# Stepwise mutation of a nanobody against an MmcQ/YjbR family protein

The target was an MmcQ/YjbR family DNA-binding protein from Microbacteriaceae.

Target sequence: MAVLDDVRALGAELERSYHAYVRGRLKFRVGQMVYVAFSLDEAVMGFAFPKEERAALVAGNPRKFQMPSESELRFNWVHADLAVLKPSEARELVVDAWRMVVPAKLARAYDLAHPTGPH

Starting nanobody, numbered sequentially along the chain: QVQLQESGGGTVQPGGSLKLSCSAAPEFTLSSYVVGWFRQAPGQEREFVAGIGRSGTLLYYADSVKGRFTISRDNAMNAVYLQMNSVKAEDTAVYYCAATRGPYSSVRRGDVSYWGQGTQVTVSS

This is the structural model for those sequences.
């Protein structure tokens, strides 16, 4: 229940990242790219994740993750249930999603500044 | 010198169980890494088996092992484990652990920074 609050600050503090709202839904963006989005009721977190790997993520963690909607299937995107996701898991997924939308050099600089990573 | 060390390999009967360990020297803090297990049978390409996120609860399994194998980590012991249950002849292979500071999603594809030397698992009746 505090998972959204835990990642909200992260979504504004990551380099080039900022909050945006579209029809009341919170999104994390870098430039024009959305890498995290929340459902209006804040029960679901959508996040950037390679579409070639998401079926395996869902199959390995079926209570936590779901395939995206049919309209989202062509994108690098997957859904998480925020009620069962731990704060440390959510932080790991948000940083991984952010890595997908920034240059590798920037992601590497983040890793050097945070040697233990987001737990 | 970053070295991953697998252990726990050996011979096991079909239907049996075996637990593999992947450990690292204290200066290599494994808890900062996404870790995966891979295997390679003679004449085959190395294939993904299981992966685990830094949090220890984000899990990935190849379809061929799902329900039979369990990956886990113990950050206090600086180790990752692969519990192999209900083993089959097709599980015979050299098992490798691998680690990356990259995204959790990259581990399944073998896009990892460090590889262990491997430990042999042989399933024989």
């Amino acid at each position: 229940m505090a998972v959204l609050d835990d990642v909200r600050a992260l979504g504004a503090e990551l380099e080039r990242s900022y909050h945006a709202y579209v029809r009341g839904r919170l999104k994390f963006r870098v430039g024009q790219m959305v890498y995290v989005a929340f459902s209006l009721d804040e029960a679901v977190m959508g996040f950037a994740f390679p579409k070639e790997e998401r079926a395996a993520l869902v199959a390995g963690n079926p209570r936590k993750f779901q395939m995206p909607s049919e309209s989202e299937l062509r994108f690098n995107w997957v859904h998480a249930d925020l009620a069962v996701l731990k704060p440390s898991e959510a932080r790991e997924l948000v940083v991984d999603a952010w890595r997908m939308v920034v240059p590798a050099k920037l992601a590497r600089a983040y890793d050097l500044a945070h040697p233990t990573g987001p737990h | 010198q970053v070295q991953l060390q697998e252990s726990g390999g050996g011979t096991v009967q079909p239907g049996g169980s075996l637990k593999l360990s992947c450990s690292a020297a204290p200066e290599f803090t494994l808890s900062s890494y996404v870790v995966g297990w891979f295997r390679q049978a003679p004449g085959q390409e190395r294939e993904f088996v299981a992966g685990i996120g830094r949090s220890g609860t984000l899990l990935y399994y190849a379809d061929s092992v799902k329900g039979r194998f369990t990956i886990s980590r113990d950050n206090a012991m600086n180790a990752v484990y692969l519990q192999m249950n209900s083993v089959k002849a097709e599980d015979t292979a050299v098992y490798y652990c691998a680690a990356t500071r990259g995204p959790y999603s990259s581990v399944r594809r073998g896009d990892v920074s460090y590889w262990g030397q491997g430990t042999q698992v042989t399933v024989s009746s």

All structures and binding changes were predictions of a computational model, and none was measured.

## Step 1: Tyr104→Asp

Upon Tyr104→Asp in the binder's CDR3, the complex was predicted to form less readily. The mutation exchanged an aromatic ring for a short acidic side chain. Neither design could be placed reliably on the target, so no contact explained the result. The starting design remained the parent.

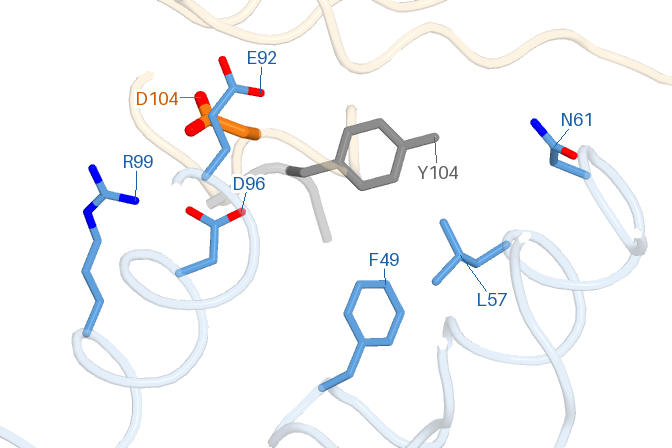
Tyr104→Asp with target Phe49, Glu92 and Asp96, showing the old side chain in gray, the new one in orange and target residues in blue. Each close-up shows one of several predicted models, with close polar atoms joined by dashes; the text goes by what most predictions agree on, which may be fewer bonds.

## Step 2: Thr57→Tyr and Arg108→Lys

The double mutant, Thr57→Tyr in CDR2 and Arg108→Lys in CDR3, was computationally classed as affinity-reducing and was dropped. One mutation added bulk, while the other preserved a positive charge. The binding mode stayed uncertain, and their effects could not be separated.

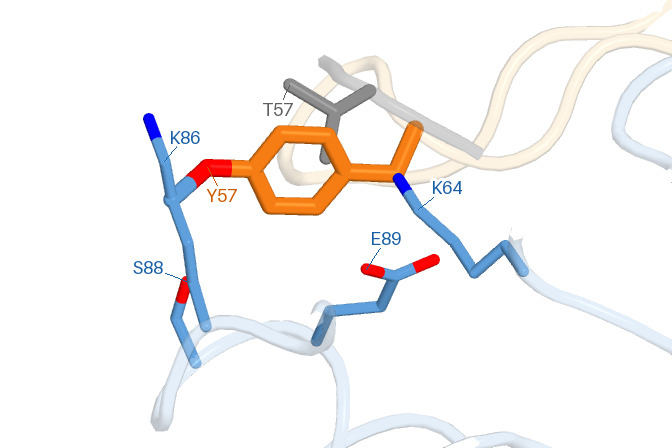
Thr57→Tyr with target Lys64, Lys86, Ser88 and Glu89.

## Step 3: Leu58→Gln

Swapping in Leu58→Gln left the nanobody a weaker predicted binder, and the parent was kept. A polar amide replaced a hydrophobic CDR2 side chain, but there was no dependable structure to show why this mattered.

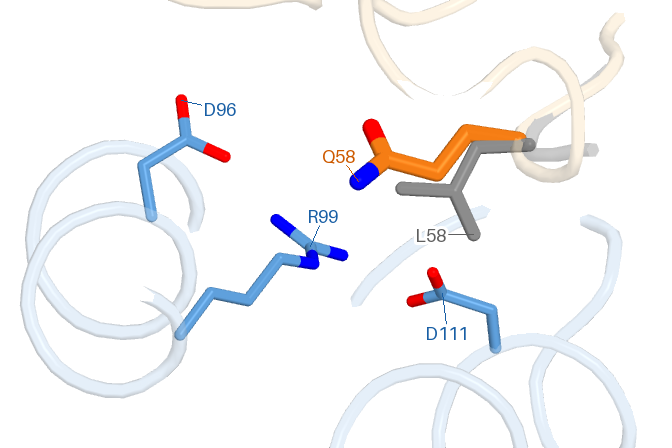
Leu58→Gln, with the old binder superposed on the new pose, beside target Asp96, Arg99 and Asp111.

## Step 4: Ser32→Phe and Arg101→Ile

Modelling placed Ser32→Phe in CDR1 with Arg101→Ile in CDR3 below the parent. Both replaced polar side chains with hydrophobic ones. The pose remained unresolved, neither could be blamed individually, and both were discarded.

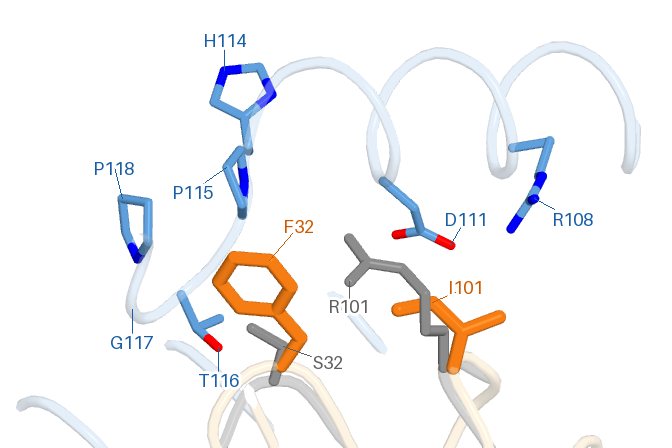
Ser32→Phe and Arg101→Ile with target Asp111, His114, Pro115 and Thr116.

## Step 5: Tyr104→Gln

Upon Tyr104→Gln, the complex was expected to form less readily, so tyrosine stayed. No reliable contacts were available. Since neutral glutamine and acidic aspartate both fell short here, negative charge alone seemed an insufficient explanation.

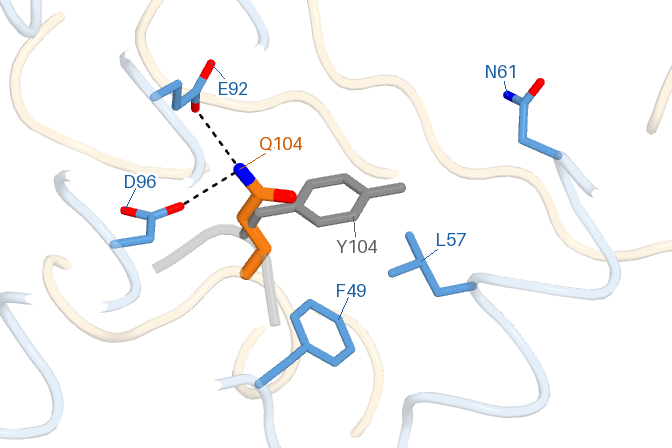
Tyr104→Gln with target Phe49, Leu57, Asn61, Glu92 and Asp96.

## Step 6: Ser105→Arg

The CDR3 mutant Ser105→Arg was predicted to be affinity-reducing and was set aside. With a long cationic side chain in place of a small polar one, the binder still lacked a defined orientation, leaving the cause unknown.

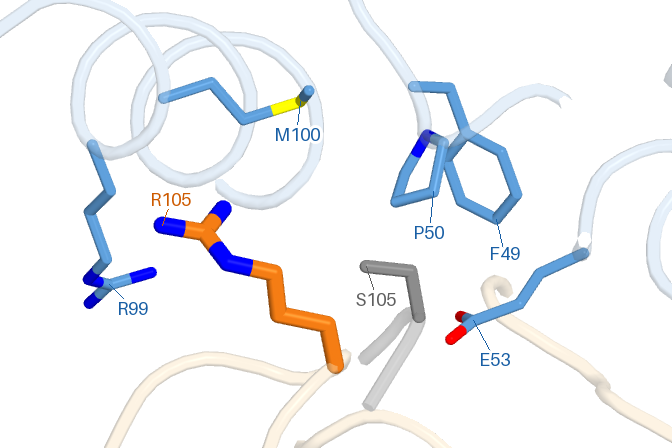
Ser105→Arg with target Phe49, Pro50, Glu53, Arg99 and Met100.

## Step 7: Arg108→His

Introducing Arg108→His gave a weaker binder in the model, and arginine was retained. Histidine offered less reach and little positive charge, but the docking was too uncertain to link either property to the loss.

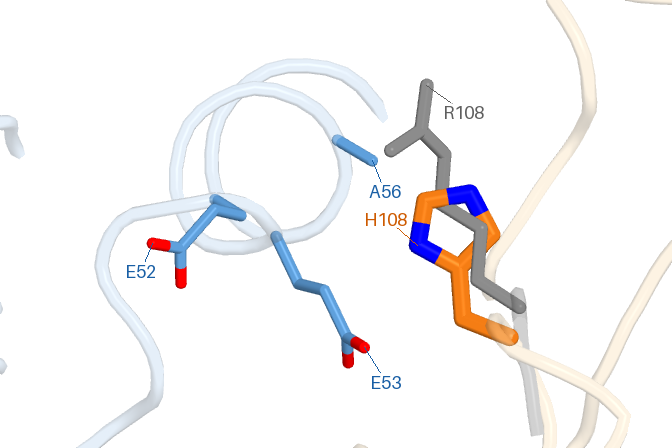
Arg108→His with target Glu52, Glu53 and Ala56.

## Step 8: Ser105→Tyr

The prediction placed Ser105→Tyr above the parent. The previously unsettled binder now took a defined position, with Tyr105 resting against target Phe49, Pro50 and Glu53. A broad aromatic ring plausibly complemented the phenylalanine and proline rings better than serine or flexible arginine had. This mutant became the parent.

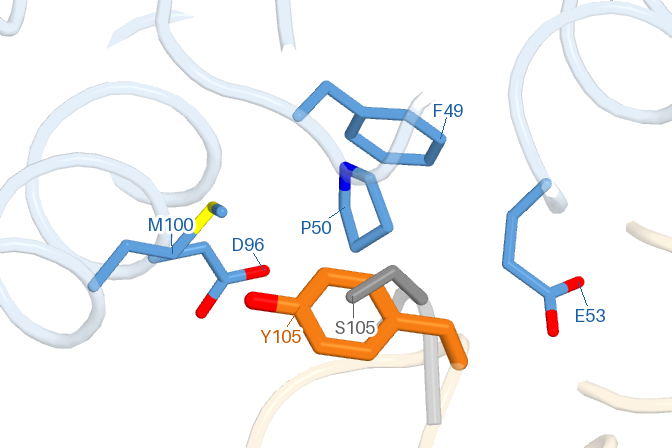
Ser105→Tyr with target Phe49, Pro50 and Glu53.

## Step 9: Tyr60→Trp

Upon Tyr60→Trp in CDR2, the complex was predicted to form about as readily as before. Both aromatic side chains lay against target Leu57, and the larger indole found no additional partner. The parent kept Tyr60.

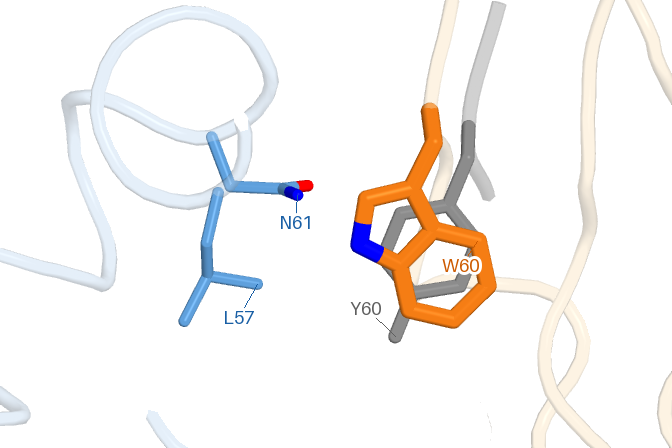
Tyr60→Trp with target Leu57 and Asn61.

## Step 10: Tyr105→Gly

The model classed Tyr105→Gly as affinity-reducing. Glycine removed the side chain that had covered target Phe49, Pro50 and Glu53, and the binding mode became uncertain again. This supported an anchoring role for Tyr105, which was retained.

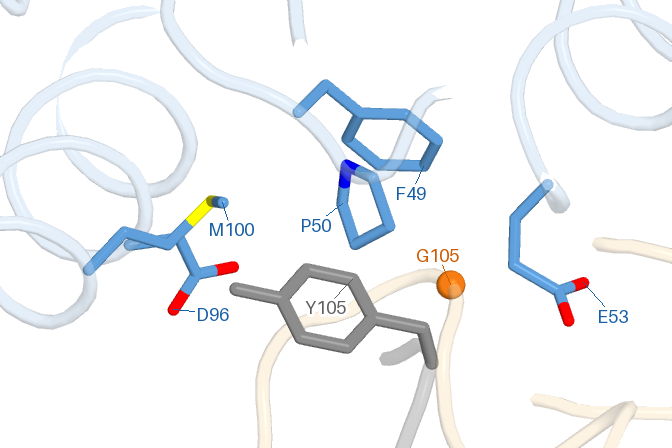
Tyr105→Gly with target Phe49, Pro50 and Glu53.

## Step 11: Gly102→Asp

Swapping in Gly102→Asp weakened predicted binding. Gly102 in CDR3 had only grazed target Arg99, yet its replacement cost the binder its defined pose. So slight a contact hardly explained this, and the loop may have needed glycine's small size or backbone freedom. The mutation was dropped.

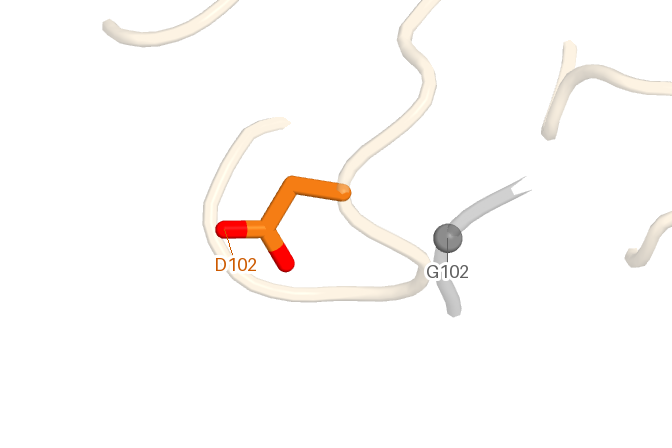
Gly102→Asp, with no target residue near enough to be drawn.

## Step 12: Tyr104→Leu and Arg108→Trp

Modelling placed Tyr104→Leu with Arg108→Trp above the parent, and both were carried forward. Binder Tyr104 had leaned on target Phe49, whereas Leu104 lay against target Glu92 and made a backbone hydrogen bond to Asp96. Binder Arg108 had formed a salt bridge with target Glu53, whereas Trp108 spread across Phe49, Glu53, Ala56 and Leu57.

Covering this partly hydrophobic surface may have outweighed the loss of the salt bridge and of binder Tyr105's contact with target Glu53. Neither mutation was tested alone, so the gain belonged to the pair.

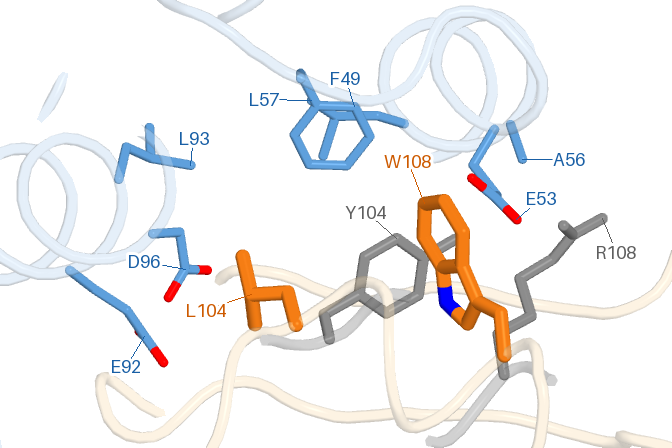
Tyr104→Leu and Arg108→Trp with target Phe49, Glu53, Ala56, Leu57, Glu92 and Asp96.

## Step 13: Arg101→Tyr

Upon Arg101→Tyr, the modelled complex formed less readily. Binder Arg101 had made a backbone hydrogen bond to target Arg99 and rested against Pro115, while tyrosine merely brushed Arg99 and Asp111. Binder Tyr105 regained contact with target Glu53, evidently without compensating. Arginine's length and flexibility probably suited this site better, and it was kept.

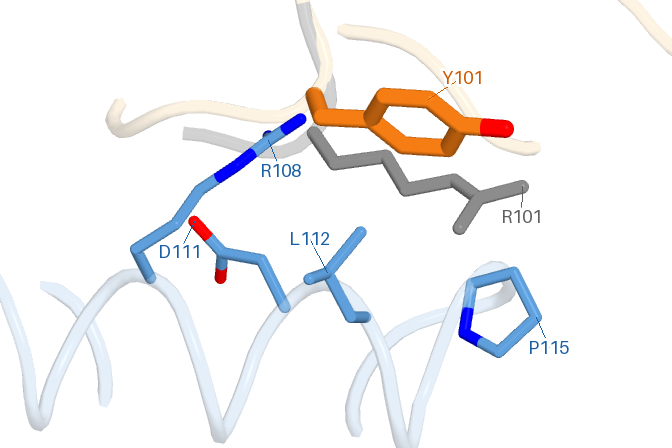
Arg101→Tyr with target Asp111, Leu112 and Pro115.

## Step 14: Val112→Phe

The CDR3 mutant Val112→Phe was predicted to be strongly affinity-enhancing and became the parent. Neither side chain touched the target consistently, so the effect appeared indirect. Binder Tyr60 gained hydrogen bonds to target Asn61 and the Leu57 backbone, along with packing against Gly60. Meanwhile, binder Thr57 lost its backbone hydrogen bond to target Lys64, binder Pro103 left target Arg99, and binder Tyr105 lost a hydrogen bond to the target Asp96 backbone.

Phenylalanine may have altered packing within the nanobody and reseated its loops, although the contacts did not establish this.

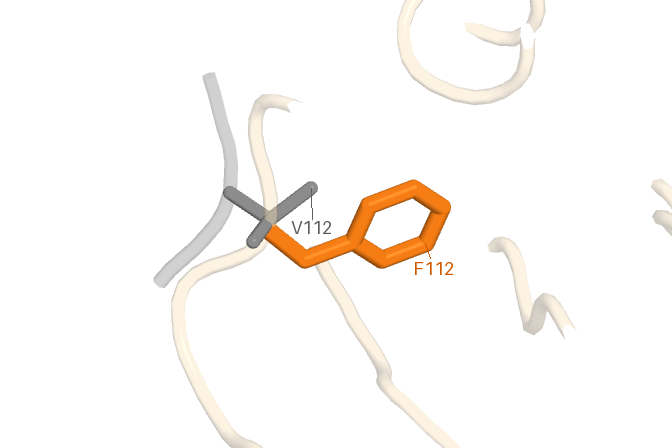
Val112→Phe, with no target residue near enough to be drawn.

## Step 15: Leu58→His

Introducing Leu58→His left the nanobody a far weaker predicted binder, and the mutation was rejected. Leucine had nestled against target Phe65, Glu89 and Leu93. Histidine kept Glu89 and Leu93 and hydrogen-bonded to the Glu89 backbone, but lost Phe65. Binder Thr57 gained packing against target Glu89, while binder Tyr60 lost its hydrogen bonds to target Leu57 and Asn61. A polar ring apparently fitted this largely hydrophobic patch poorly.

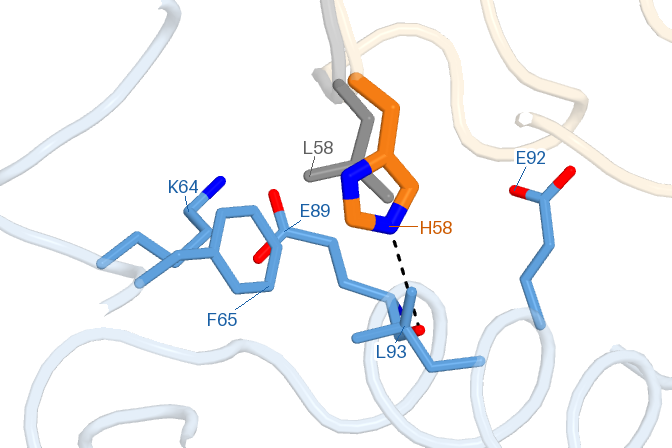
Leu58→His with target Phe65, Glu89 and Leu93.

## Step 16: Leu58→Ile

The prediction placed Leu58→Ile below the parent. Leucine's packing against target Phe65, Glu89 and Leu93 gave way to a backbone hydrogen bond to Asn61. Binder Ser55 gained hydrogen bonds with target Lys86 and Ser88, and binder Thr57 met target Phe65. However, binder Tyr60 lost its packing against target Leu57 and Gly60 and its bond to the Leu57 backbone.

Hydrophobicity alone thus seemed insufficient, perhaps because isoleucine's branching near the backbone displaced CDR2. Leucine stayed.

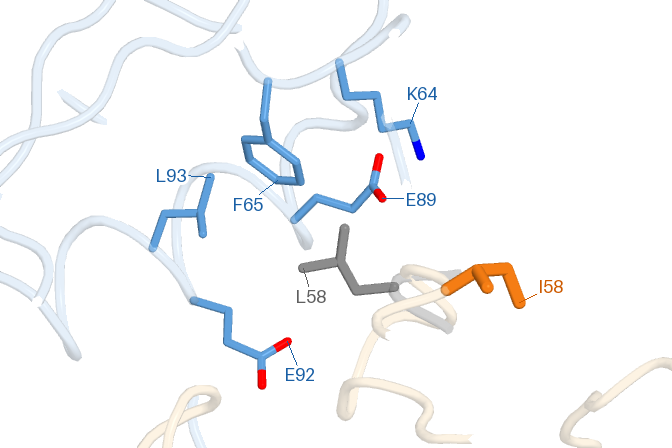
Leu58→Ile with target Phe65, Glu89 and Leu93.

## Step 17: Ser32→Arg and Leu104→Thr

Upon Ser32→Arg with Leu104→Thr, the complex was expected to form about as readily, and the parent was unchanged. Binder Ser32 had sat against target Pro115 and Thr116 and hydrogen-bonded to the Pro115 backbone, whereas arginine only skimmed them. Binder Thr104 preserved the backbone hydrogen bond to target Asp96, added a side-chain bond to it and contacted Glu92.

Binder Pro103, Tyr105 and Trp108 gained packing against target Arg99, Met100 and Phe49, respectively, but binder Tyr60 lost the contacts acquired in step 14. Gains and losses may have cancelled.

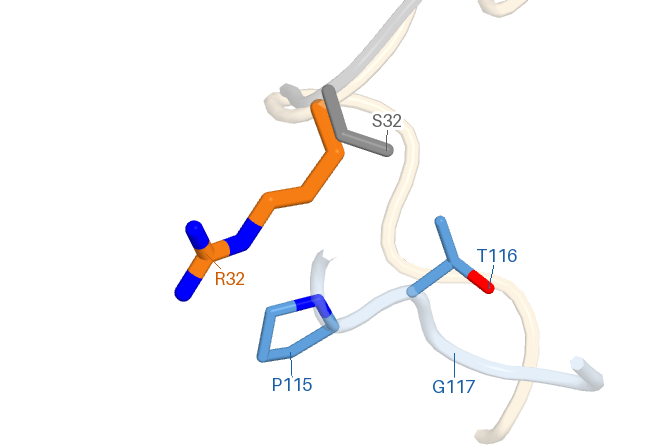
Ser32→Arg with target Pro115, Thr116 and Gly117.

## Step 18: Tyr105→Leu

The model classed Tyr105→Leu as affinity-reducing, and it was not adopted. In this parent, tyrosine contacted target Phe49, Pro50 and Glu53, while leucine reached only Phe49 and Pro50. New hydrogen bonds from binder Thr57 and Arg101 to target Lys64 and Asp111, respectively, did not compensate, nor did binder Trp108 meeting target Phe49. Tyrosine's longer, flatter side chain probably matched this surface better.

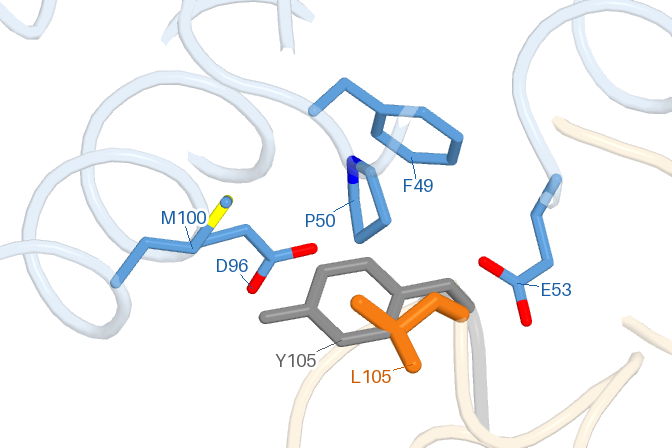
Tyr105→Leu with target Phe49, Pro50 and Glu53.

## The final design

The best design, obtained in step 14, carried Tyr104→Leu, Ser105→Tyr, Arg108→Trp and Val112→Phe. It was predicted to bind far better than the starting nanobody, and its interface was modelled with confidence.

Final sequence: QVQLQESGGGTVQPGGSLKLSCSAAPEFTLSSYVVGWFRQAPGQEREFVAGIGRSGTLLYYADSVKGRFTISRDNAMNAVYLQMNSVKAEDTAVYYCAATRGPLYSVWRGDFSYWGQGTQVTVSS

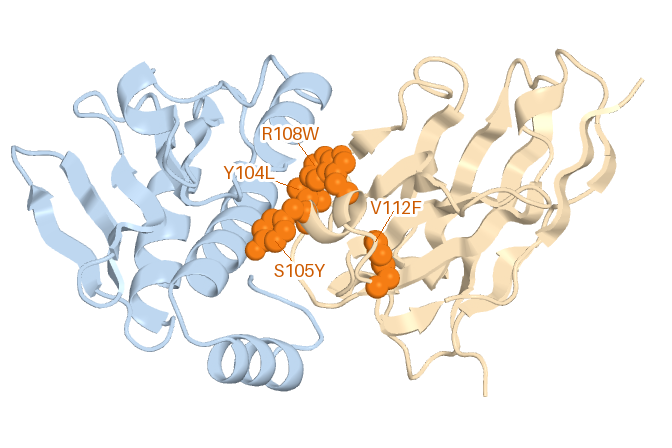
The whole final complex, with the target in pale blue, the binder in pale orange and side chains differing from the start as orange spheres.

## What the predictions favored

The predictions favored aromatic CDR3 side chains over target Phe49, Pro50, Glu53, Ala56 and Leu57. At binder position 105, tyrosine outperformed serine, arginine, glycine and leucine. Trp108 was favored together with Leu104, whose lasting contact with target Asp96 came from its backbone. Threonine was also tolerated at 104 in a double mutant. Binder Phe112 brought a large predicted gain without steady contact of its own.

In CDR2, the model preferred leucine at 58 against target Phe65 and Leu93. Binder Tyr60 engaged target Leu57, Gly60 and Asn61, and tryptophan there had offered no advantage. Polar contacts completed the interface, with binder Ser32 and Arg101 beside target Pro115. Binder Arg54 and Arg109 formed salt bridges to target Glu92 and Glu53, respectively, although neither was varied.

The predictions argued against replacing binder Leu58, even with isoleucine, and against tyrosine at 101 or aspartate at 102. In the starting background, they also disfavored aspartate or glutamine at 104 and histidine at 108.